Q: The target is a bacterial ArsR family transcriptional regulator: MLEVLFGSKNAERVLQYLLSKESGYIREIAQFYEVSPSVIKKQLDKFELANIIVGKNLANIRMYELNKRYAFYEELVALLKKARSTYSDEERMKLIRKKRTRPRANNKPLIMRNKNEK

The starting binder is a 126-residue nanobody: EVQLVESGGGLVQAGGSLRLFCAASGFTVGSYIMAWLRQAPGKRREWVADIDSDGTIYYADSVKDRFTISRDNAKNTVSLQMNSLKPEDTAIYFCAREGDNDDDGGASAEYGMAYWGQGTQVTVSS

Computed backbone of the complex, before any changes:
Amino acid sequence: MLEVLFGSKNAERVLQYLLSKESGYIREIAQFYEVSPSVIKKQLDKFELANIIVGKNLANIRMYELNKRYAFYEELVALLKKARSTYSDEERMKLIRKKRTRPRANNKPLIMRNKNEK
Amino acid sequence: EVQLVESGGGLVQAGGSLRLFCAASGFTVGSYIMAWLRQAPGKRREWVADIDSDGTIYYADSVKDRFTISRDNAKNTVSLQMNSLKPEDTAIYFCAREGDNDDDGGASAEYGMAYWGQGTQVTVSS
């Protein structure tokens, strides 16, 4: 919806994720949209340089959020919400749903052999 | 015209190593995000690794510490060194380049990649 204004669809996606999920790091945003982490990092770096988002190093990851002190923060949020309202119901529900609090089931190896021993 | 041609695939025994190459034409590999992806039979295509123009590299958890992506700007190639191969690594491996801003294809461009090679088969026997 806003990709022409932001320069790419992944630019809009990053901002929509941070609006809807409140915060995010590169790998989880990339996993949510099924894109490579480098594609997400490129957009996050652009917005961080412009002070549209802020990042904080937390242990081994950099956590990002929308910068509430950005001069046009309220206008940006309003624009993003309006664009989100035009998404398909499926995509909108994925965005506004809270993050999972438990590990994914596939993080529990079902394999009885956790390593290939021979 | 943007073209990507993979090579180096083949049959290898578990625990072995293989090196894939991606020859690029129509653009400079050093100016774009380049990636390797793979698709096992009956499964969705899976992102494996990428390398950005600034040299930043990411790996999927399933291949971390076993695979190494690298770039040769002089030859305009991207490589994937695959060590300690497992039968689960059996797949067609694709080289890919990110889309341009107007051409990123949105969500339908798998993993943010707009240009793809034909793929090279890697088969790891037990």
């Amino acid at each position: 919806m806003l990709e022409v204004l932001f320069g790419s669809k992944n630019a809009e996606r990053v901002l929509q994720y941070l609006l809807s999920k409140e915060s995010g790091y590169i790998r989880e945003i990339a996993q949510f949209y099924e894109v490579s982490p480098s594609v997400i990092k490129k957009q996050l770096d652009k917005f961080e340089l412009a002070n549209i988002i802020v990042g904080k190093n937390l242990a081994n990851i950099r956590m990002y959020e929308l910068n509430k002190r950005y001069a046009f923060y309220e206008e940006l949020v309003a624009l993003l919400k309006k664009a989100r309202s035009t998404y398909s119901d499926e995509e909108r529900m994925k965005l506004i749903r809270k993050k999972r609090t438990r590990p994914r089931a596939n993080n529990k190896p079902l394999i009885m052999r956790n390593k290939n021993e021979k | 015209e943007v073209q990507l041609v993979e090579s180096g695939g083949g049959l290898v025994q578990a625990g072995g190593s293989l090196r894939l190459f991606c020859a690029a034409s129509g653009f400079t590999v050093g100016s774009y995000i380049m990636a390797w992806l793979r698709q096992a039979p009956g499964k969705r295509r899976e992102w494996v690794a990428d390398i950005d123009s600034d040299g930043t590299i990411y790996y999927a958890d399933s291949v971390k510490d076993r695979f190494t992506i690298s770039r040769d700007n002089a030859k305009n190639t991207v490589s994937l060194q695959m060590n300690s191969l497992k039968p689960e690594d059996t797949a067609i491996y694709f080289c890919a380049r990110e889309g341009d801003n107007d051409d990123d294809g949105g969500a339908s461009a798998e993993y943010g990649m707009a240009y793809w090679g034909q793929g090279t088969q890697v088969t790891v026997s037990s």

How does it sit on the target?

A: All the structures and binding effects here come from computation rather than measurement. Numbering runs sequentially along each chain, not by an antibody scheme.

The nanobody centres on target residues S36 to K42, where a loop enters a helix. Binder D50 hydrogen-bonds to target S36 and S38, while binder I33, W47 and Y58 pack around this stretch. Binder R44, D54, D61 and E98 form salt bridges with target E34, K41, R27 and K42, respectively.

Q: True or false: the I33H mutant is predicted to bind less tightly than its parent, the starting design.

A: True, it is predicted to bind far less tightly. In CDR1, I33 rests against target S38, V39 and K42, whereas the mutant has no reliable placement. A polar ring probably fits poorly where a branched hydrocarbon sits.

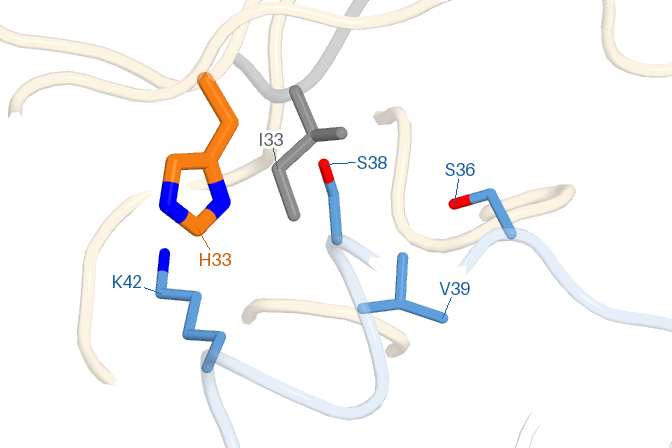
Binder I33H beside target S36, S38, V39 and K42, with the old side chain gray, the new one orange and target residues blue. Dashes in these pictures mark polar contacts in a single prediction; the text counts only contacts that most of the models share.

Q: Up, down or flat: how does D50F/A107G affect binding?

A: Sharply down, in the prediction, with no dependable pose. Phenylalanine cannot make the hydrogen bonds that D50, in CDR2, forms with target S36 and S38. That is a plausible cause, since A107 in CDR3 has no stable contact, but the two effects are not separated.

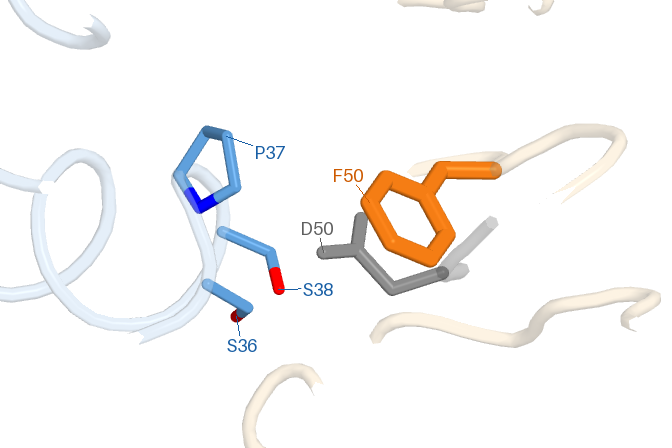
Binder D50F beside target S36, P37 and S38.

Q: Would Y58M/D104L/A107G be preferred over the parent for engaging the target?

A: No, the parent is predicted to bind far better. Its CDR2 residue Y58 lies against target I26, P37, S38 and K41, and D104 in CDR3 hydrogen-bonds to the backbone of target K9. The mutant gives up both ring and carboxylate and finds no convincing pose, though no single replacement can be blamed.

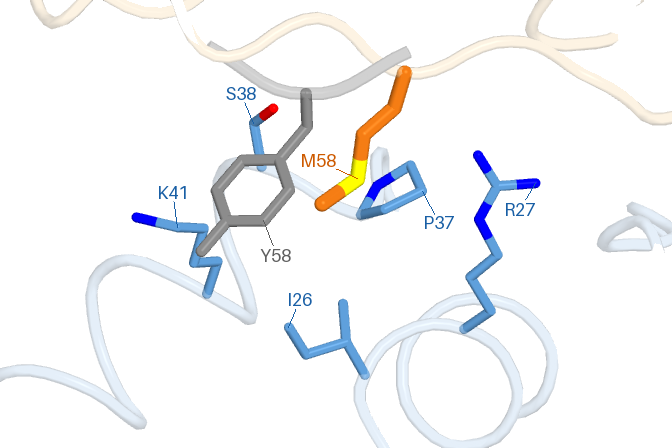
Binder Y58M among target I26, R27, P37, S38 and K41.

Q: Is binding lost with Y58F?

A: No, predicted binding improves. The ring keeps its target partners and also reaches target E117 as the pose shifts. Dropping the hydroxyl may suit the nonpolar surface of target I26 and P37. This mutant becomes the parent.

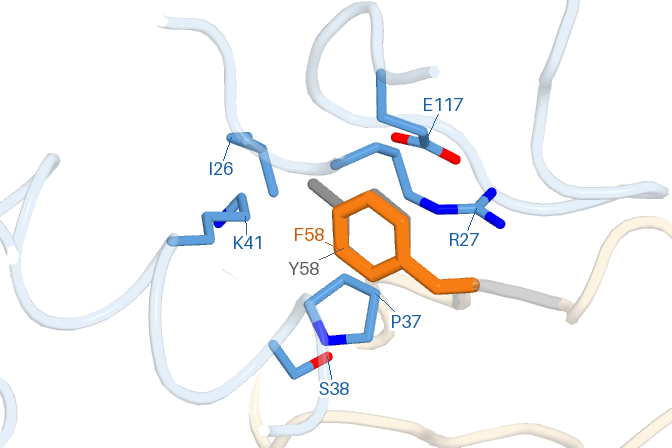
Binder Y58F near target I26, P37, K41 and E117, with the old binder laid onto the new pose.

Q: Would F58R be expected to bind less well than this parent?

A: Yes, much weaker binding is predicted. The ring against target I26 and P37 is gone, and no clear pose emerges. A flexible, positive side chain is probably unwelcome so near target R27 and K41.

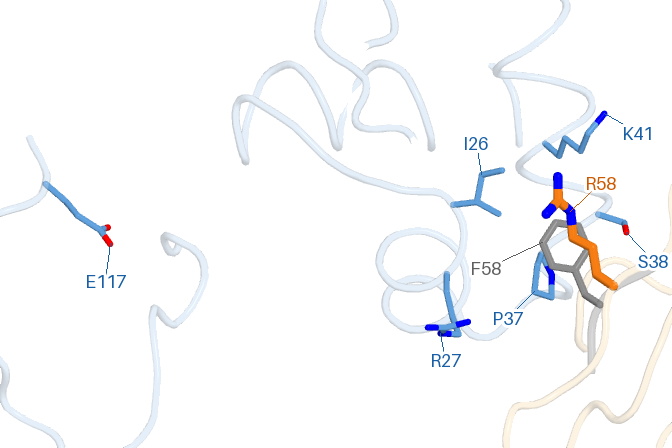
Binder F58R among target I26, R27, P37 and K41.

Q: How is the thermodynamic favourability of binding affected by D54S/T56N/N101S?

A: It rises greatly in the prediction. In CDR2, S54 gives up the salt bridge to target K41, while N56 leans on that lysine as threonine does. Position 101 in CDR3 still grazes target G7 and S8, but no longer K42 and Q43. The pose shifts, and these contacts do not explain the gain. All three replacements carry forward.

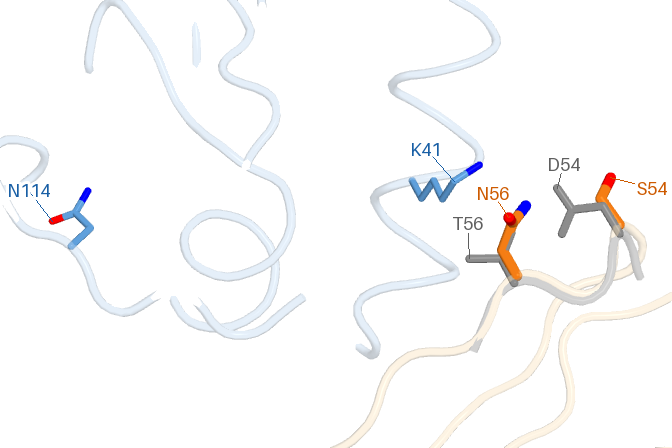
Binder T56N and D54S with target K41 and N114.

Q: True or false: D104T is predicted to bind less tightly than the new parent.

A: False; computed binding is roughly equal. Binder D104 sits near the like charge of target E3, while T104 just brushes target K9 in a shifted pose. Removing the apparent repulsion brings no clear benefit, so D104 stays.

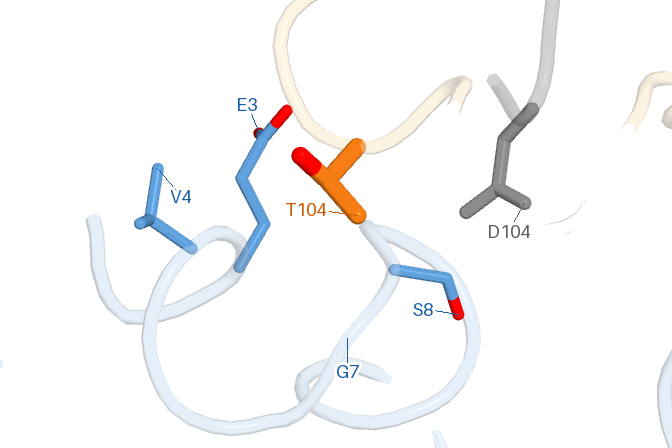
Binder D104T near target E3, V4, G7 and S8, with the old binder laid onto the new pose.

Q: Up, down or flat: what does D52N/S101V do to binding?

A: Predicted binding goes far down. In the parent, CDR2 residue D52 lightly touches target S38 and K41, and S101 skims target G7 and S8. The mutant cannot be placed reliably. Losing a negative charge near target K41 may matter, but so may the branched valine.

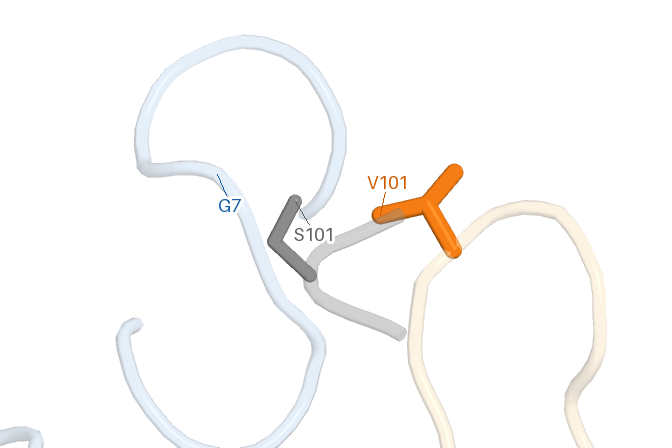
Binder S101V near target G7, with the mutant laid onto the earlier design's pose.

Q: Would S101H/Y111W be preferred over the parent?

A: Yes, it is predicted to bind better, and it becomes the parent. The pose shifts, yet H101 still only grazes target G7 and S8. In CDR3, W111 keeps the tyrosine's packing against target E34 and V35 and its backbone hydrogen bond to target S36. The larger ring may cover that loop better, though neither replacement can take the credit alone.

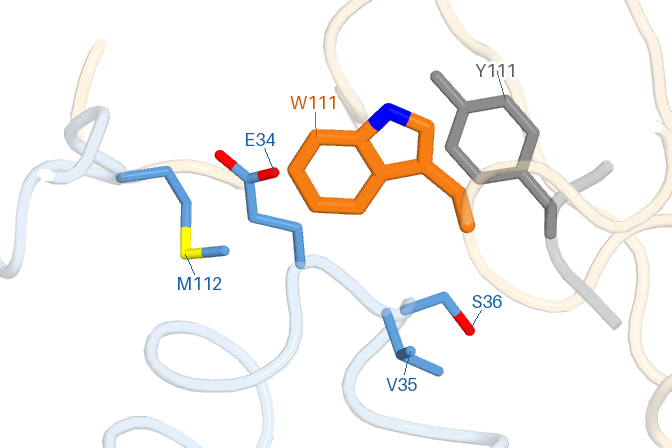
Binder Y111W beside target E34, V35, S36 and M112.

Q: Is binding lost with D52A?

A: Yes, modelled binding declines steeply. Alanine keeps a faint contact with target S38 but none with K41. The pose also moves, and binder W47 and F58 lose their packing against target R27. Despite its light contacts, D52 may help hold the nanobody's orientation.

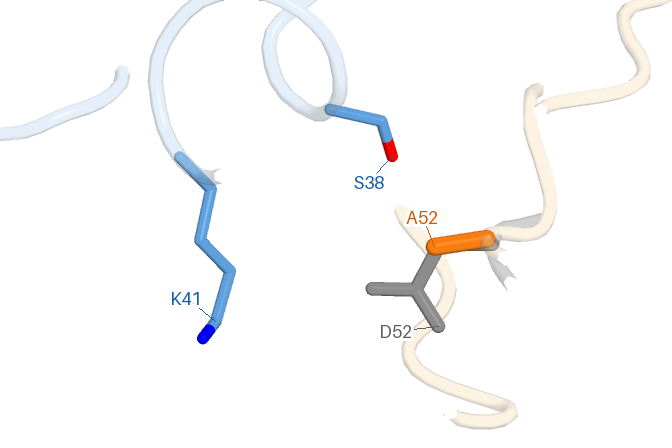
Binder D52A beside target S38 and K41.

Q: Would I33H/F58Y be expected to bind less well than the parent?

A: Yes, far weaker binding is expected. In the parent, I33 meets target S38, V39 and K42, and F58 meets target I26, R27, P37, S38 and K41. The mutant has no trustworthy pose. That echoes I33H alone, and the restored hydroxyl may add to the cost.

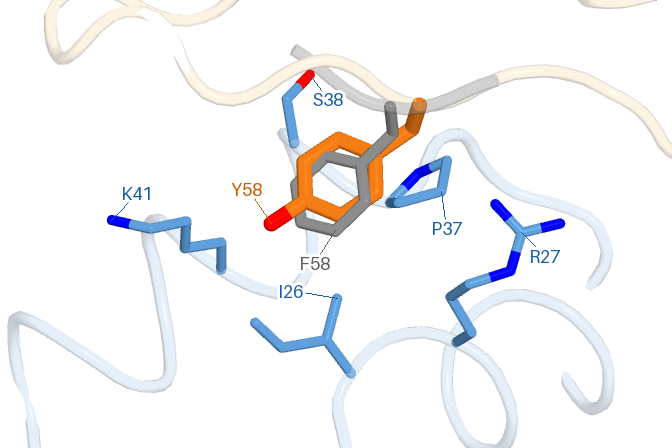
Binder F58Y among target I26, R27, P37, S38 and K41.

Q: How does H101Y/D102K/W111Q affect the favourability of binding?

A: It is computed to fall a long way. Binder Y101 settles against target G7 and D50 gains packing with target S36, while position 102 in CDR3 has no lasting contact either way. However, Q111 only skims target R13, V35 and S36, without the backbone hydrogen bond, and N56 leaves target K41. Losing the tryptophan is a likely contributor, though it is not isolated.

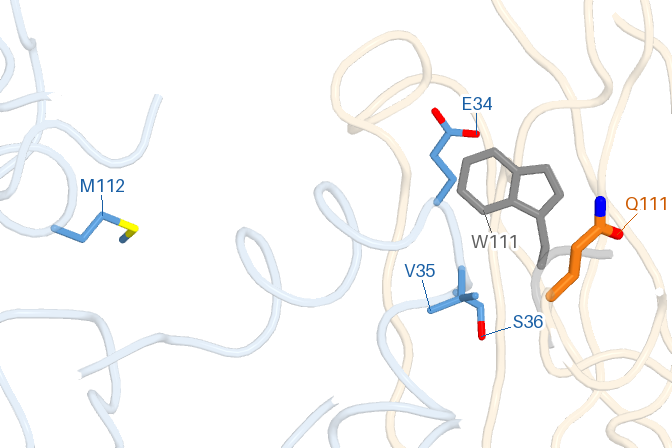
Binder W111Q beside target E34, V35, S36 and M112.

Q: True or false: D103S is predicted to bind less tightly than the parent.

A: False; predicted binding is about equal. Neither side chain at this CDR3 position holds a contact with the target, and the parent stays.

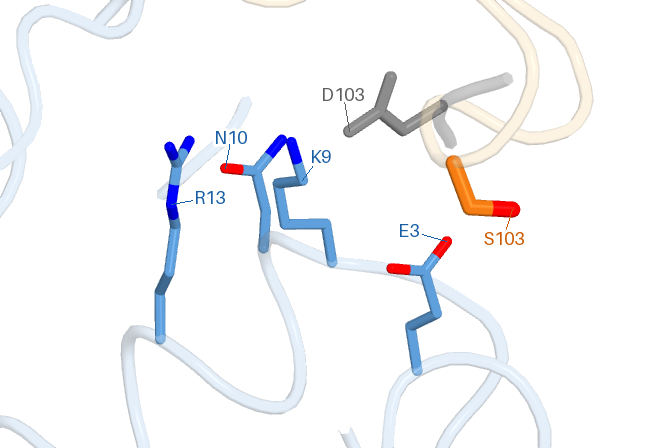
Binder D103S with target E3, K9, N10 and R13.

Q: Up, down or flat for D103E?

A: Flat, by prediction. The longer side chain keeps the charge and still finds no steady partner, so D103 is retained.

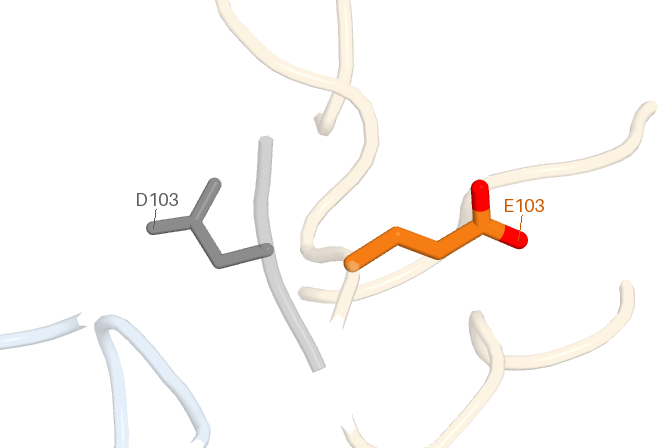
Binder D103E, with the old binder laid onto the new pose and no target residue close enough to draw.

Q: Would I33V be preferred over the parent?

A: No, the parent is predicted to bind better. Valine still meets target S38 and V39 but loses K42, probably because it is one carbon smaller.

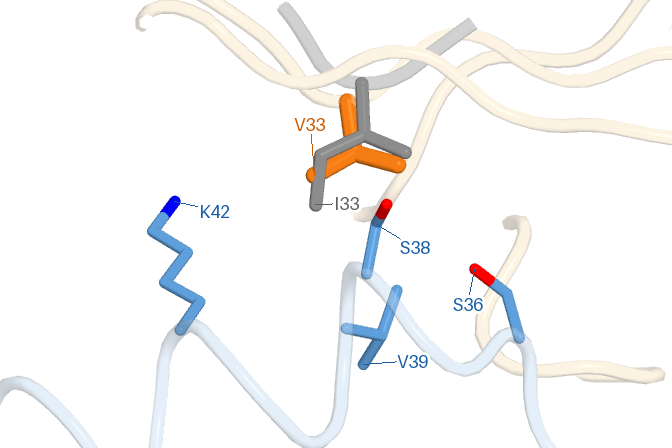
Binder I33V beside target S36, S38, V39 and K42.

Q: Which design comes out best overall?

A: The one carrying D54S/T56N/Y58F/N101H/Y111W, which has a confidently modelled interface and is predicted to bind far better than the start: EVQLVESGGGLVQAGGSLRLFCAASGFTVGSYIMAWLRQAPGKRREWVADIDSSGNIFYADSVKDRFTISRDNAKNTVSLQMNSLKPEDTAIYFCAREGDHDDDGGASAEWGMAYWGQGTQVTVSS

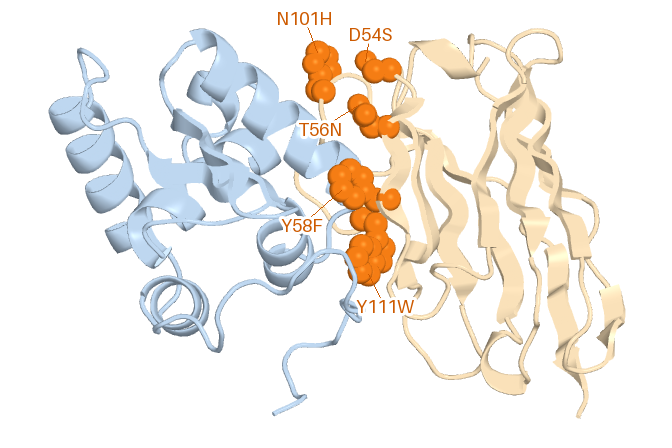
The whole final complex, with the target pale blue, the binder pale orange and side chains that differ from the start as orange spheres.

Q: What does this target want from a binder?

A: The predictions favour nonpolar packing around a polar centre. On the binder, that means isoleucine at 33 reaching target V39 and K42, phenylalanine at 58 over target I26 and P37, and probably a large aromatic at 111 along target E34 and V35. They favour keeping aspartate at 52 and, less certainly, at 50, where it hydrogen-bonds to the target's serines. Binder W47 and the salt bridges from R44, D61 and E98 persist, though no mutant tests them. Binder S54 and N56 are supported only as part of a group, while 103 and 104 tolerate the single replacements tried.

The predictions argue against histidine or valine at 33, arginine at 58 and alanine at 52. Combined replacements also cast doubt on a bulky hydrophobe at 50 and on giving up the ring at 58 or 111.